# Reading an Antibody Interface: What Does This Archaeal Regulator Want from a Binder?

The target is the N-terminal domain of a TrmB-type transcription regulator from Archaea, a family of DNA-binding proteins that control genes.

Target sequence: MLEAKSIICAHDHSIDFVMQCLLGIREMESDLYFALLEKPGTPNELSDRIEKSRSLIQRALQNLVAFGLAYRKPVRRARGRAYEYAAVSKDDAKKIMRKALKKWTDNIEKAIEEW

The site on it is a patch of helix, strand and loop, rich in arginine: R54, R59, R72, R76 and R81 all lie here, with P74 and Y83 offering less polar surface between them. The binder is an antibody Fv, a heavy and a light chain, each meeting the target through three loops (H1 to H3, L1 to L3).

Starting heavy and light chains: VH: QVQLQESGPGLVAPSQSLSITCTVSGFSMEDYFINWVRQPPGKGLEWLGMIWPDGDADYNSALKSRLSISKDNSKSQVFLKMNSLHTDDTARYYCARDNDGYLDYWGQGTTVTVSS VL: DIVLTQSPASLSASVGETVTITCRASGNIDDNLAWYQQKQGKSPQLLVYYADELADGVPSRFSGSGSGTQYSLKINSLQPDDFGSYYCQHDDEWITFGGGTKLEIK

Numbering runs sequentially along each chain. Every structure and every outcome here is computed by a prediction model; no experiment has tested any of it.

In the starting design, acids face the arginines: heavy D56 and D58 pair with R76, heavy D98 and light D91 with R81, heavy D100 with R54, and light E53 with R59. Heavy F33 and W52 and light Y50 add aromatic surface. Each variant below changes the current lead, and replaces it only if it is predicted to bind better.

## 1. Heavy F33Q and M50F

Heavy F33, in H1, lies against the target's P74, R81 and Y83. Heavy M50, in H2, rests on R81. Does F33Q together with M50F cost us anything in binding to the target?

Yes, predicted binding is lost, and the lead stays. The model settles on no reliable placement for either new side chain. One likely reason is that polar Q33 replaces a greasy ring, though the pair can't be separated.

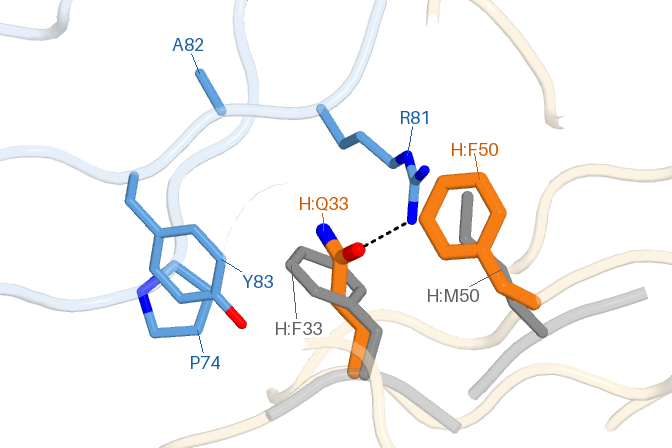
Heavy F33Q and M50F near target P74, R81, A82 and Y83; old side chains are gray, new ones orange, target residues blue. Dashes in these pictures mark polar contacts in a single prediction; the text follows the consensus of the predictions, so the two can differ.

## 2. Heavy D100E and G101D, light Y50F

Heavy D100, in H3, pairs with R54 and touches Y83, while its neighbor G101 only grazes R81. Light Y50, in L2, covers R54 and Q58. If you tried all three mutations in the binder, what outcome for binding would you anticipate?

An improvement is predicted, and this variant becomes the current lead. E100 keeps R54 and adds P43, Q58 and Y85; D101 forms its own salt bridge with R54; F50 now lies over Q58, R59 and Q62. Extra negative charge beside an arginine probably helps, but nothing here isolates any one mutation.

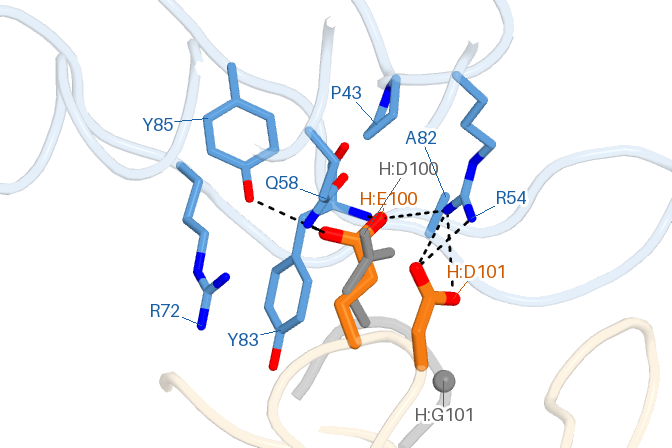
Heavy D100E and G101D near target P43, R54, Q58, R72, A82, Y83 and Y85.

## 3. Light E93Y

Light E93, in L3, makes only slight contact with R79. Is E93Y likely to be harmful to binding?

Yes, likely harmful by the model's estimate, so the lead stays. Y93 has no dependable placement, so no new contacts can be read. The old contact is too slight to explain the loss; the bulk of the tyrosine may be the problem.

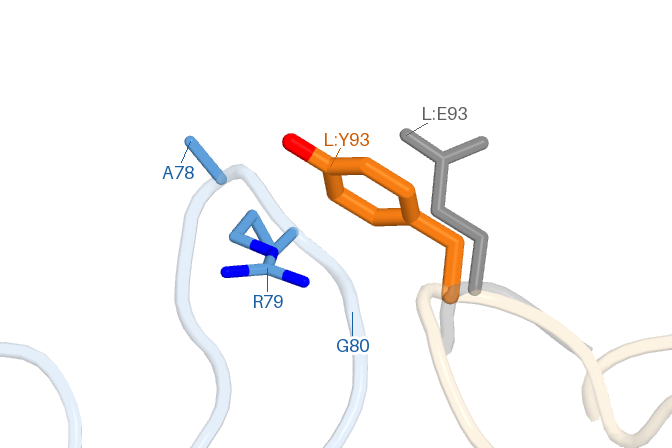
Light E93Y near target A78, R79 and G80.

## 4. Heavy W52P, N99D and E100M

Heavy W52, in H2, covers V75, R76, G80 and R81. In H3, N99 hydrogen-bonds to R72, and E100 holds R54, Q58 and Y85 while resting on P43 and Y83. Does making all three mutations cost us anything in binding to the target?

Yes, predicted binding declines, and the lead is unchanged. None of the new residues is placed with confidence. M100 carries no charge to pair with R54, which may contribute, but the three changes share the blame.

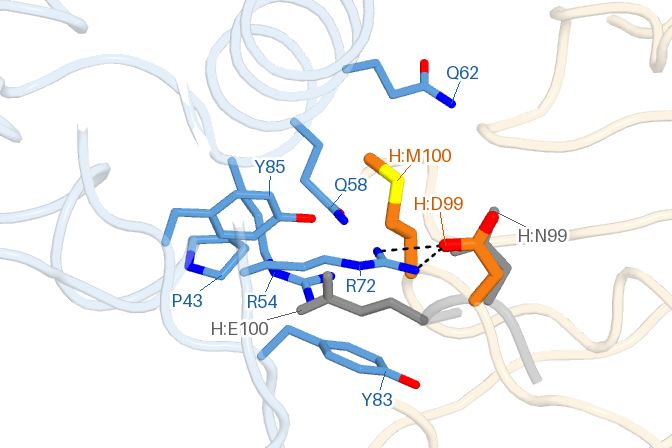
Heavy N99D and E100M near target P43, R54, Q58, Q62, R72, Y83 and Y85.

## 5. Heavy E30Y and D56N

Heavy E30, in H1, just brushes P74. Heavy D56, in H2, forms a salt bridge with R76. If you tried both mutations in the binder, what outcome for binding would you anticipate?

Essentially no change is predicted, so the lead stays. Neither Y30 nor N56 keeps a steady contact with the target, and E100 loses a hydrogen bond to the backbone of Y83. Heavy D58 also pairs with R76, which may be why losing D56's charge is tolerated.

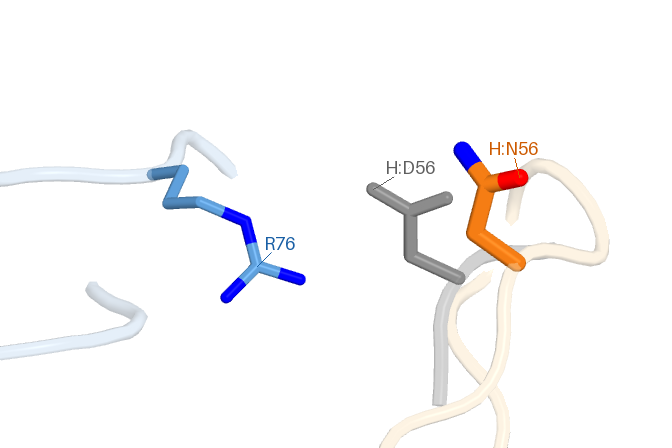
Heavy D56N near target R76.

## 6. Heavy Y32G and D98R

Heavy Y32, in H1, lightly touches R72 and Y83. Heavy D98, in H3, pairs with R81, and its backbone hydrogen-bonds to Y83. Is this pair of mutations likely to be harmful to binding?

Yes, likely very harmful: the predicted loss is large, and the lead stays. The model finds no trustworthy position for either residue. R98 would put a positive charge where an acid had met R81, so repulsion is a plausible cause, although Y32G may add to it.

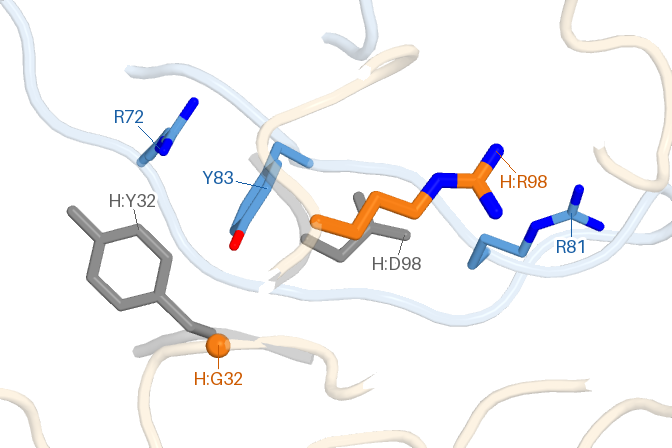
Heavy Y32G and D98R near target R72, R81 and Y83.

## 7. Heavy D31G and F33H

Both positions are in H1. The backbone of heavy D31 hydrogen-bonds to Y83, and F33 lies against P74, R81 and Y83. Does changing both cost us anything in binding to the target?

Yes, binding is predicted to weaken, and the lead stays. Neither G31 nor H33 is placed reliably. Histidine is still a ring but a more polar one, which may suit this spot less well than phenylalanine; the share due to D31G is unknown.

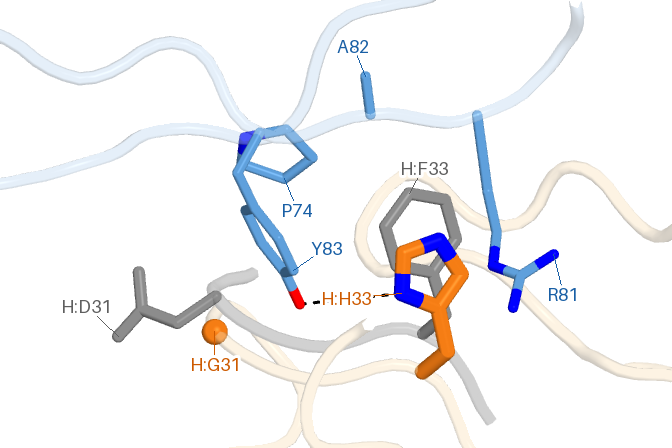
Heavy D31G and F33H near target P74, R81, A82 and Y83.

## 8. Light I95Y

Light I95, in L3, sits at the margin of the interface, with a faint contact to R81. If you tried I95Y in the binder, what outcome for binding would you anticipate?

Essentially no change is predicted, and the lead stays. Y95 meets R81 just as faintly. A side chain that contributes little contact before and after probably has little to gain or lose.

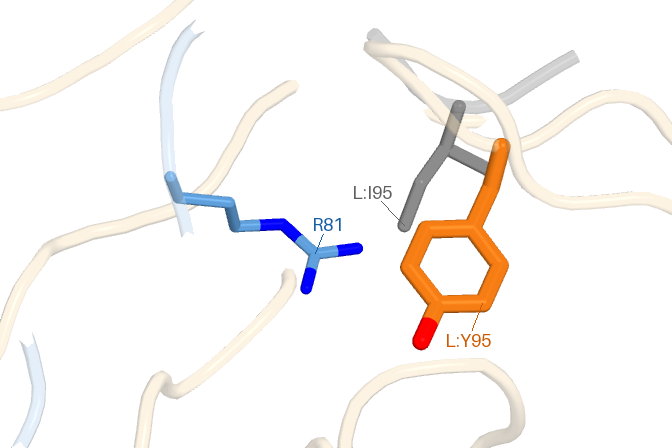
Light I95Y near target R81.

## 9. Heavy W52L

Heavy W52, in H2, still spreads over V75, R76, G80 and R81. Is W52L likely to be harmful to binding?

No, likely beneficial: the model predicts a gain, and this variant becomes the current lead. Yet L52 touches only R76, and E100 loses its salt bridge with R54. In return, F33 reaches A82 and its backbone hydrogen-bonds to Y83. This single mutation earns the credit, but the contacts don't clearly explain it; a smaller side chain may let F33 sit better.

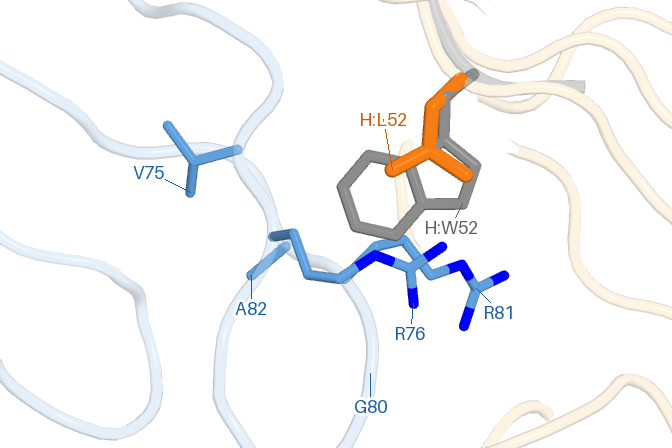
Heavy W52L near target V75, R76, G80, R81 and A82.

## 10. Light D31T and E93Q

Light D31, in L1, skims S55 and R59. Light E93, in L3, has slight contact with R79 and R81. Does making both mutations cost us anything in binding to the target?

No cost is predicted; binding holds, without improving, and the lead stays. T31 still grazes S55, the Q93 side chain hydrogen-bonds to the backbone of R79, and heavy E100 gains a salt bridge with R72. Why these additions bring no benefit isn't clear from the contacts.

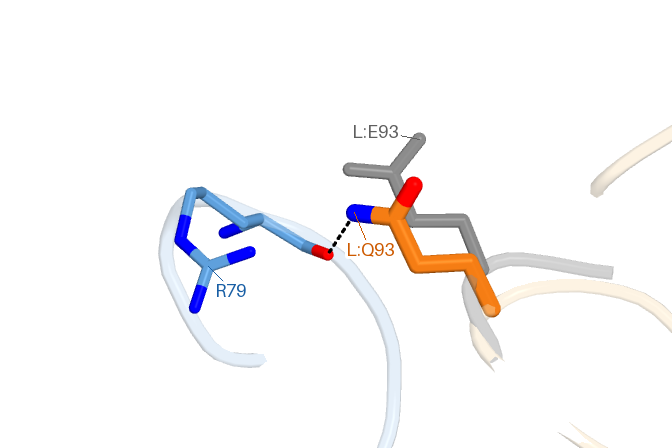
Light E93Q near target R79.

## 11. Heavy A57E and D58E, light E93W

Heavy A57, in H2, has no steady contact, while its neighbor D58 pairs with R76. Light E93 again makes only slight contact with R79 and R81. If you tried all three mutations in the binder, what outcome for binding would you anticipate?

A decline is predicted, and the lead stays. E57 still touches nothing steadily, and E58 keeps R76. W93 covers R77, R79, G80 and R81, and heavy E100 gains R72 but leaves P43. More contact accompanies worse predicted binding, and the contacts don't say why.

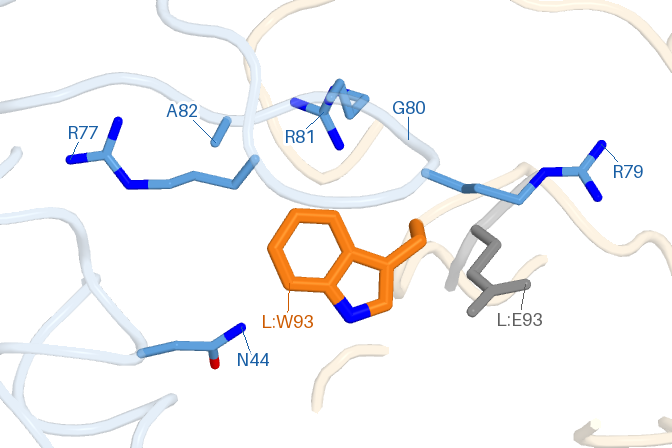
Light E93W near target N44, R77, R79, G80, R81 and A82.

## 12. Heavy Y102R, light E93P

Heavy Y102, near the end of H3, hydrogen-bonds to Q62. Light E93 is still the lightly engaged L3 residue beside R79 and R81. Is this pair of mutations likely to be harmful to binding?

No, likely beneficial, with a large predicted gain; this variant becomes the current lead. R102 keeps the bond to Q62, and the backbone of P93 hydrogen-bonds to R81. Heavy E100 moves from P43 to Y85, and light Y49 rests on Q62. Proline's rigidity may steady the loop, but the two mutations aren't separated.

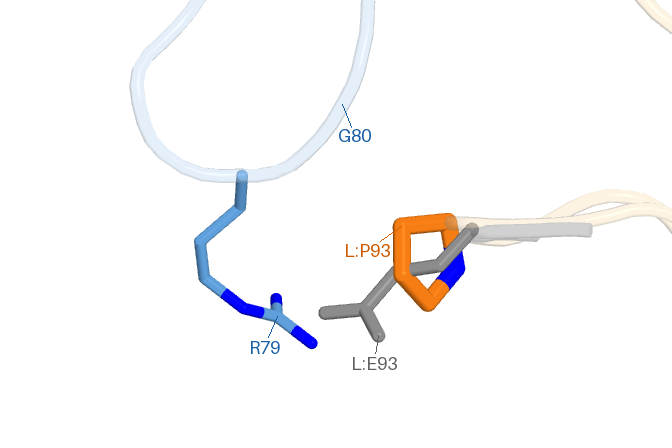
Light E93P near target R79 and G80.

## 13. Heavy F33K, light F50Y

Heavy F33 now covers P74, R81, A82 and Y83, with a backbone hydrogen bond to Y83. Light F50 lies on Q58 and R59, its backbone bonded to R59. Does changing both cost us anything in binding to the target?

Yes, a great deal of binding is predicted to be lost, and the lead stays. Neither new residue has a credible placement. K33 brings positive charge toward R81, a likely source of trouble, though F50Y can't be cleared.

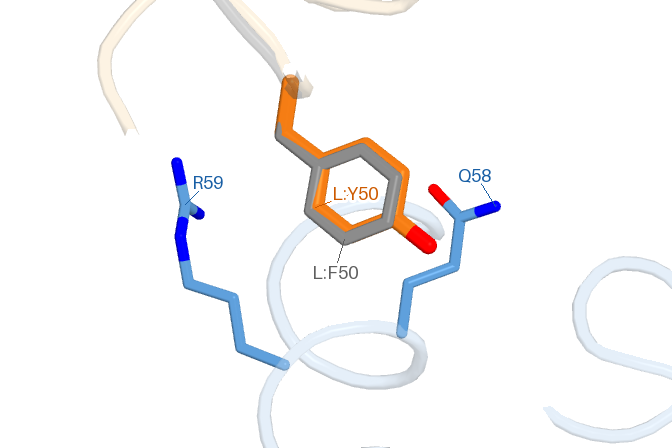
Light F50Y near target Q58 and R59, with the variant laid onto the earlier design's pose.

## 14. Heavy D31N, light P93Y

Heavy D31 lightly touches P74 and Y83. The backbone of light P93 hydrogen-bonds to R81. If you tried both mutations in the binder, what outcome for binding would you anticipate?

A decline is predicted, and the lead stays. N31 touches the same residues as before. Y93 keeps the backbone bond and adds contact with R79 and G80, but heavy D98 loses its salt bridge with R81. That lost charge pairing may outweigh the added surface.

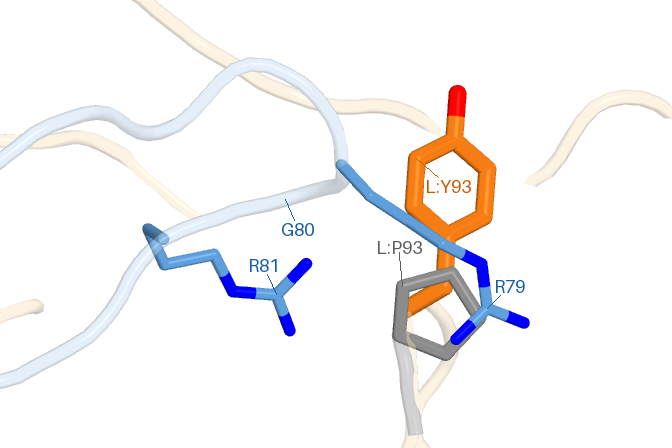
Light P93Y near target R79, G80 and R81.

## 15. Heavy Y32I and F33R

Heavy Y32 brushes R72, P74 and Y83; its neighbor F33 still covers P74, R81, A82 and Y83. Is this pair of mutations likely to be harmful to binding?

Yes, likely very harmful, with a large predicted loss; the lead stays. The model can't place either residue with assurance. R33 would bring positive charge close to R81, which probably hurts, but Y32I may share responsibility.

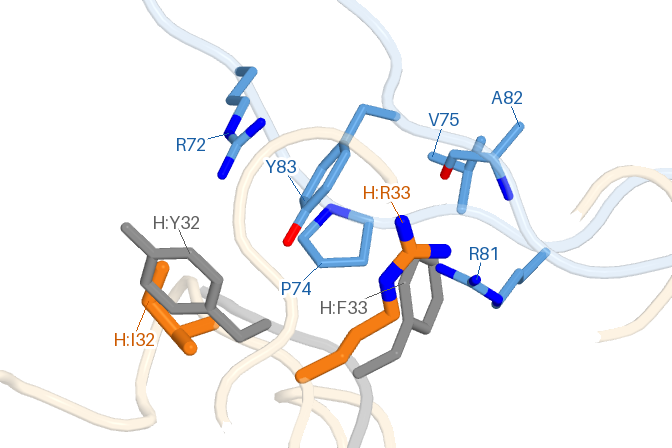
Heavy Y32I and F33R near target R72, P74, V75, R81, A82 and Y83.

## 16. Light F50W and W94Y

Light F50, in L2, lies on Q58 and R59, with its backbone bonded to R59. Light W94, in L3, rests on G80. Does making both mutations cost us anything in binding to the target?

No, it is predicted to gain binding, and this variant becomes the current lead. W50 keeps those contacts and adds Q62. Y94 stays on G80 and hydrogen-bonds to its backbone, while heavy F33 loses its backbone bond to Y83. The larger ring at 50 probably helps, but the credit is shared.

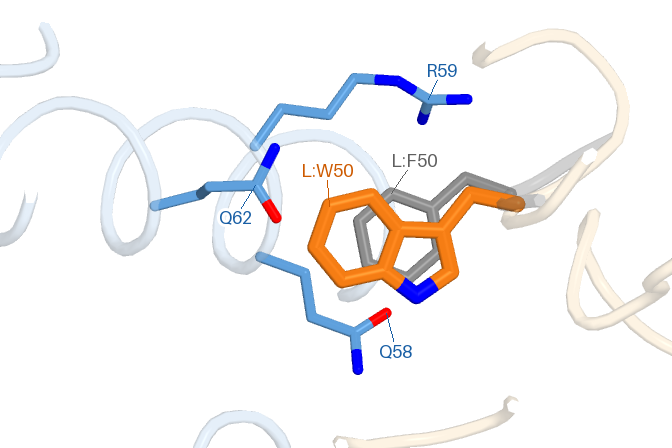
Light F50W near target Q58, R59 and Q62.

## 17. Heavy E100F

Heavy E100, in H3, rests on Q58, Y83 and Y85 and hydrogen-bonds to Y85. If you tried E100F in the binder, what outcome for binding would you anticipate?

A decline is predicted, and the lead stays. F100 touches only Q58, and light Y49 loses its contact with Q62. Phenylalanine's side chain can't form hydrogen bonds like glutamate's, a likely reason for the loss.

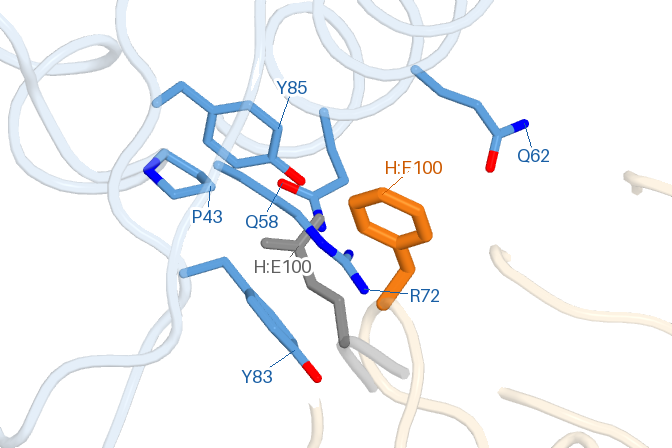
Heavy E100F near target P43, Q58, Q62, R72, Y83 and Y85.

## What does this target want from a binder?

The best design overall is the variant with light F50W and W94Y, predicted to bind far better than the start.

Final heavy and light chains: VH: QVQLQESGPGLVAPSQSLSITCTVSGFSMEDYFINWVRQPPGKGLEWLGMILPDGDADYNSALKSRLSISKDNSKSQVFLKMNSLHTDDTARYYCARDNEDRLDYWGQGTTVTVSS VL: DIVLTQSPASLSASVGETVTITCRASGNIDDNLAWYQQKQGKSPQLLVYWADELADGVPSRFSGSGSGTQYSLKINSLQPDDFGSYYCQHDDPYITFGGGTKLEIK

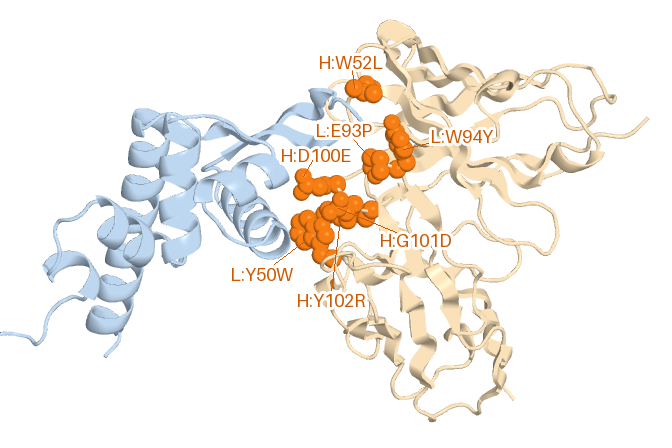
The whole final complex, target pale blue and binder pale orange, with side chains that differ from the start as orange spheres.

The predictions favor acids facing the arginines: heavy D98 and light D91 at R81, heavy D58 at R76, heavy D101 at R54, and light D52 and E53 at R59. Not every acid is essential, since D56N, made with E30Y, costs nothing.

Heavy 33 appears to want phenylalanine against P74, R81, A82 and Y83. Q, H, K and R all appear in losing variants, though always with a partner mutation. Heavy 100 favors glutamate: F loses on its own, and M loses in company. At heavy 52, leucine beats tryptophan in a clean comparison.

Light 50 favors a broad nonpolar ring over Q58 and R59, with F and then W arriving in improved variants. Light 93 seems to favor compact proline; Y loses alone, and both Y and W sit in losing combinations.

What to avoid, then, is positive charge near R81, polar replacements at heavy 33 and bulky rings at light 93. Nor should contacts simply be counted: L52 touches less than W52 and is predicted to bind better, while W93 touches more than E93 in a variant predicted to bind worse.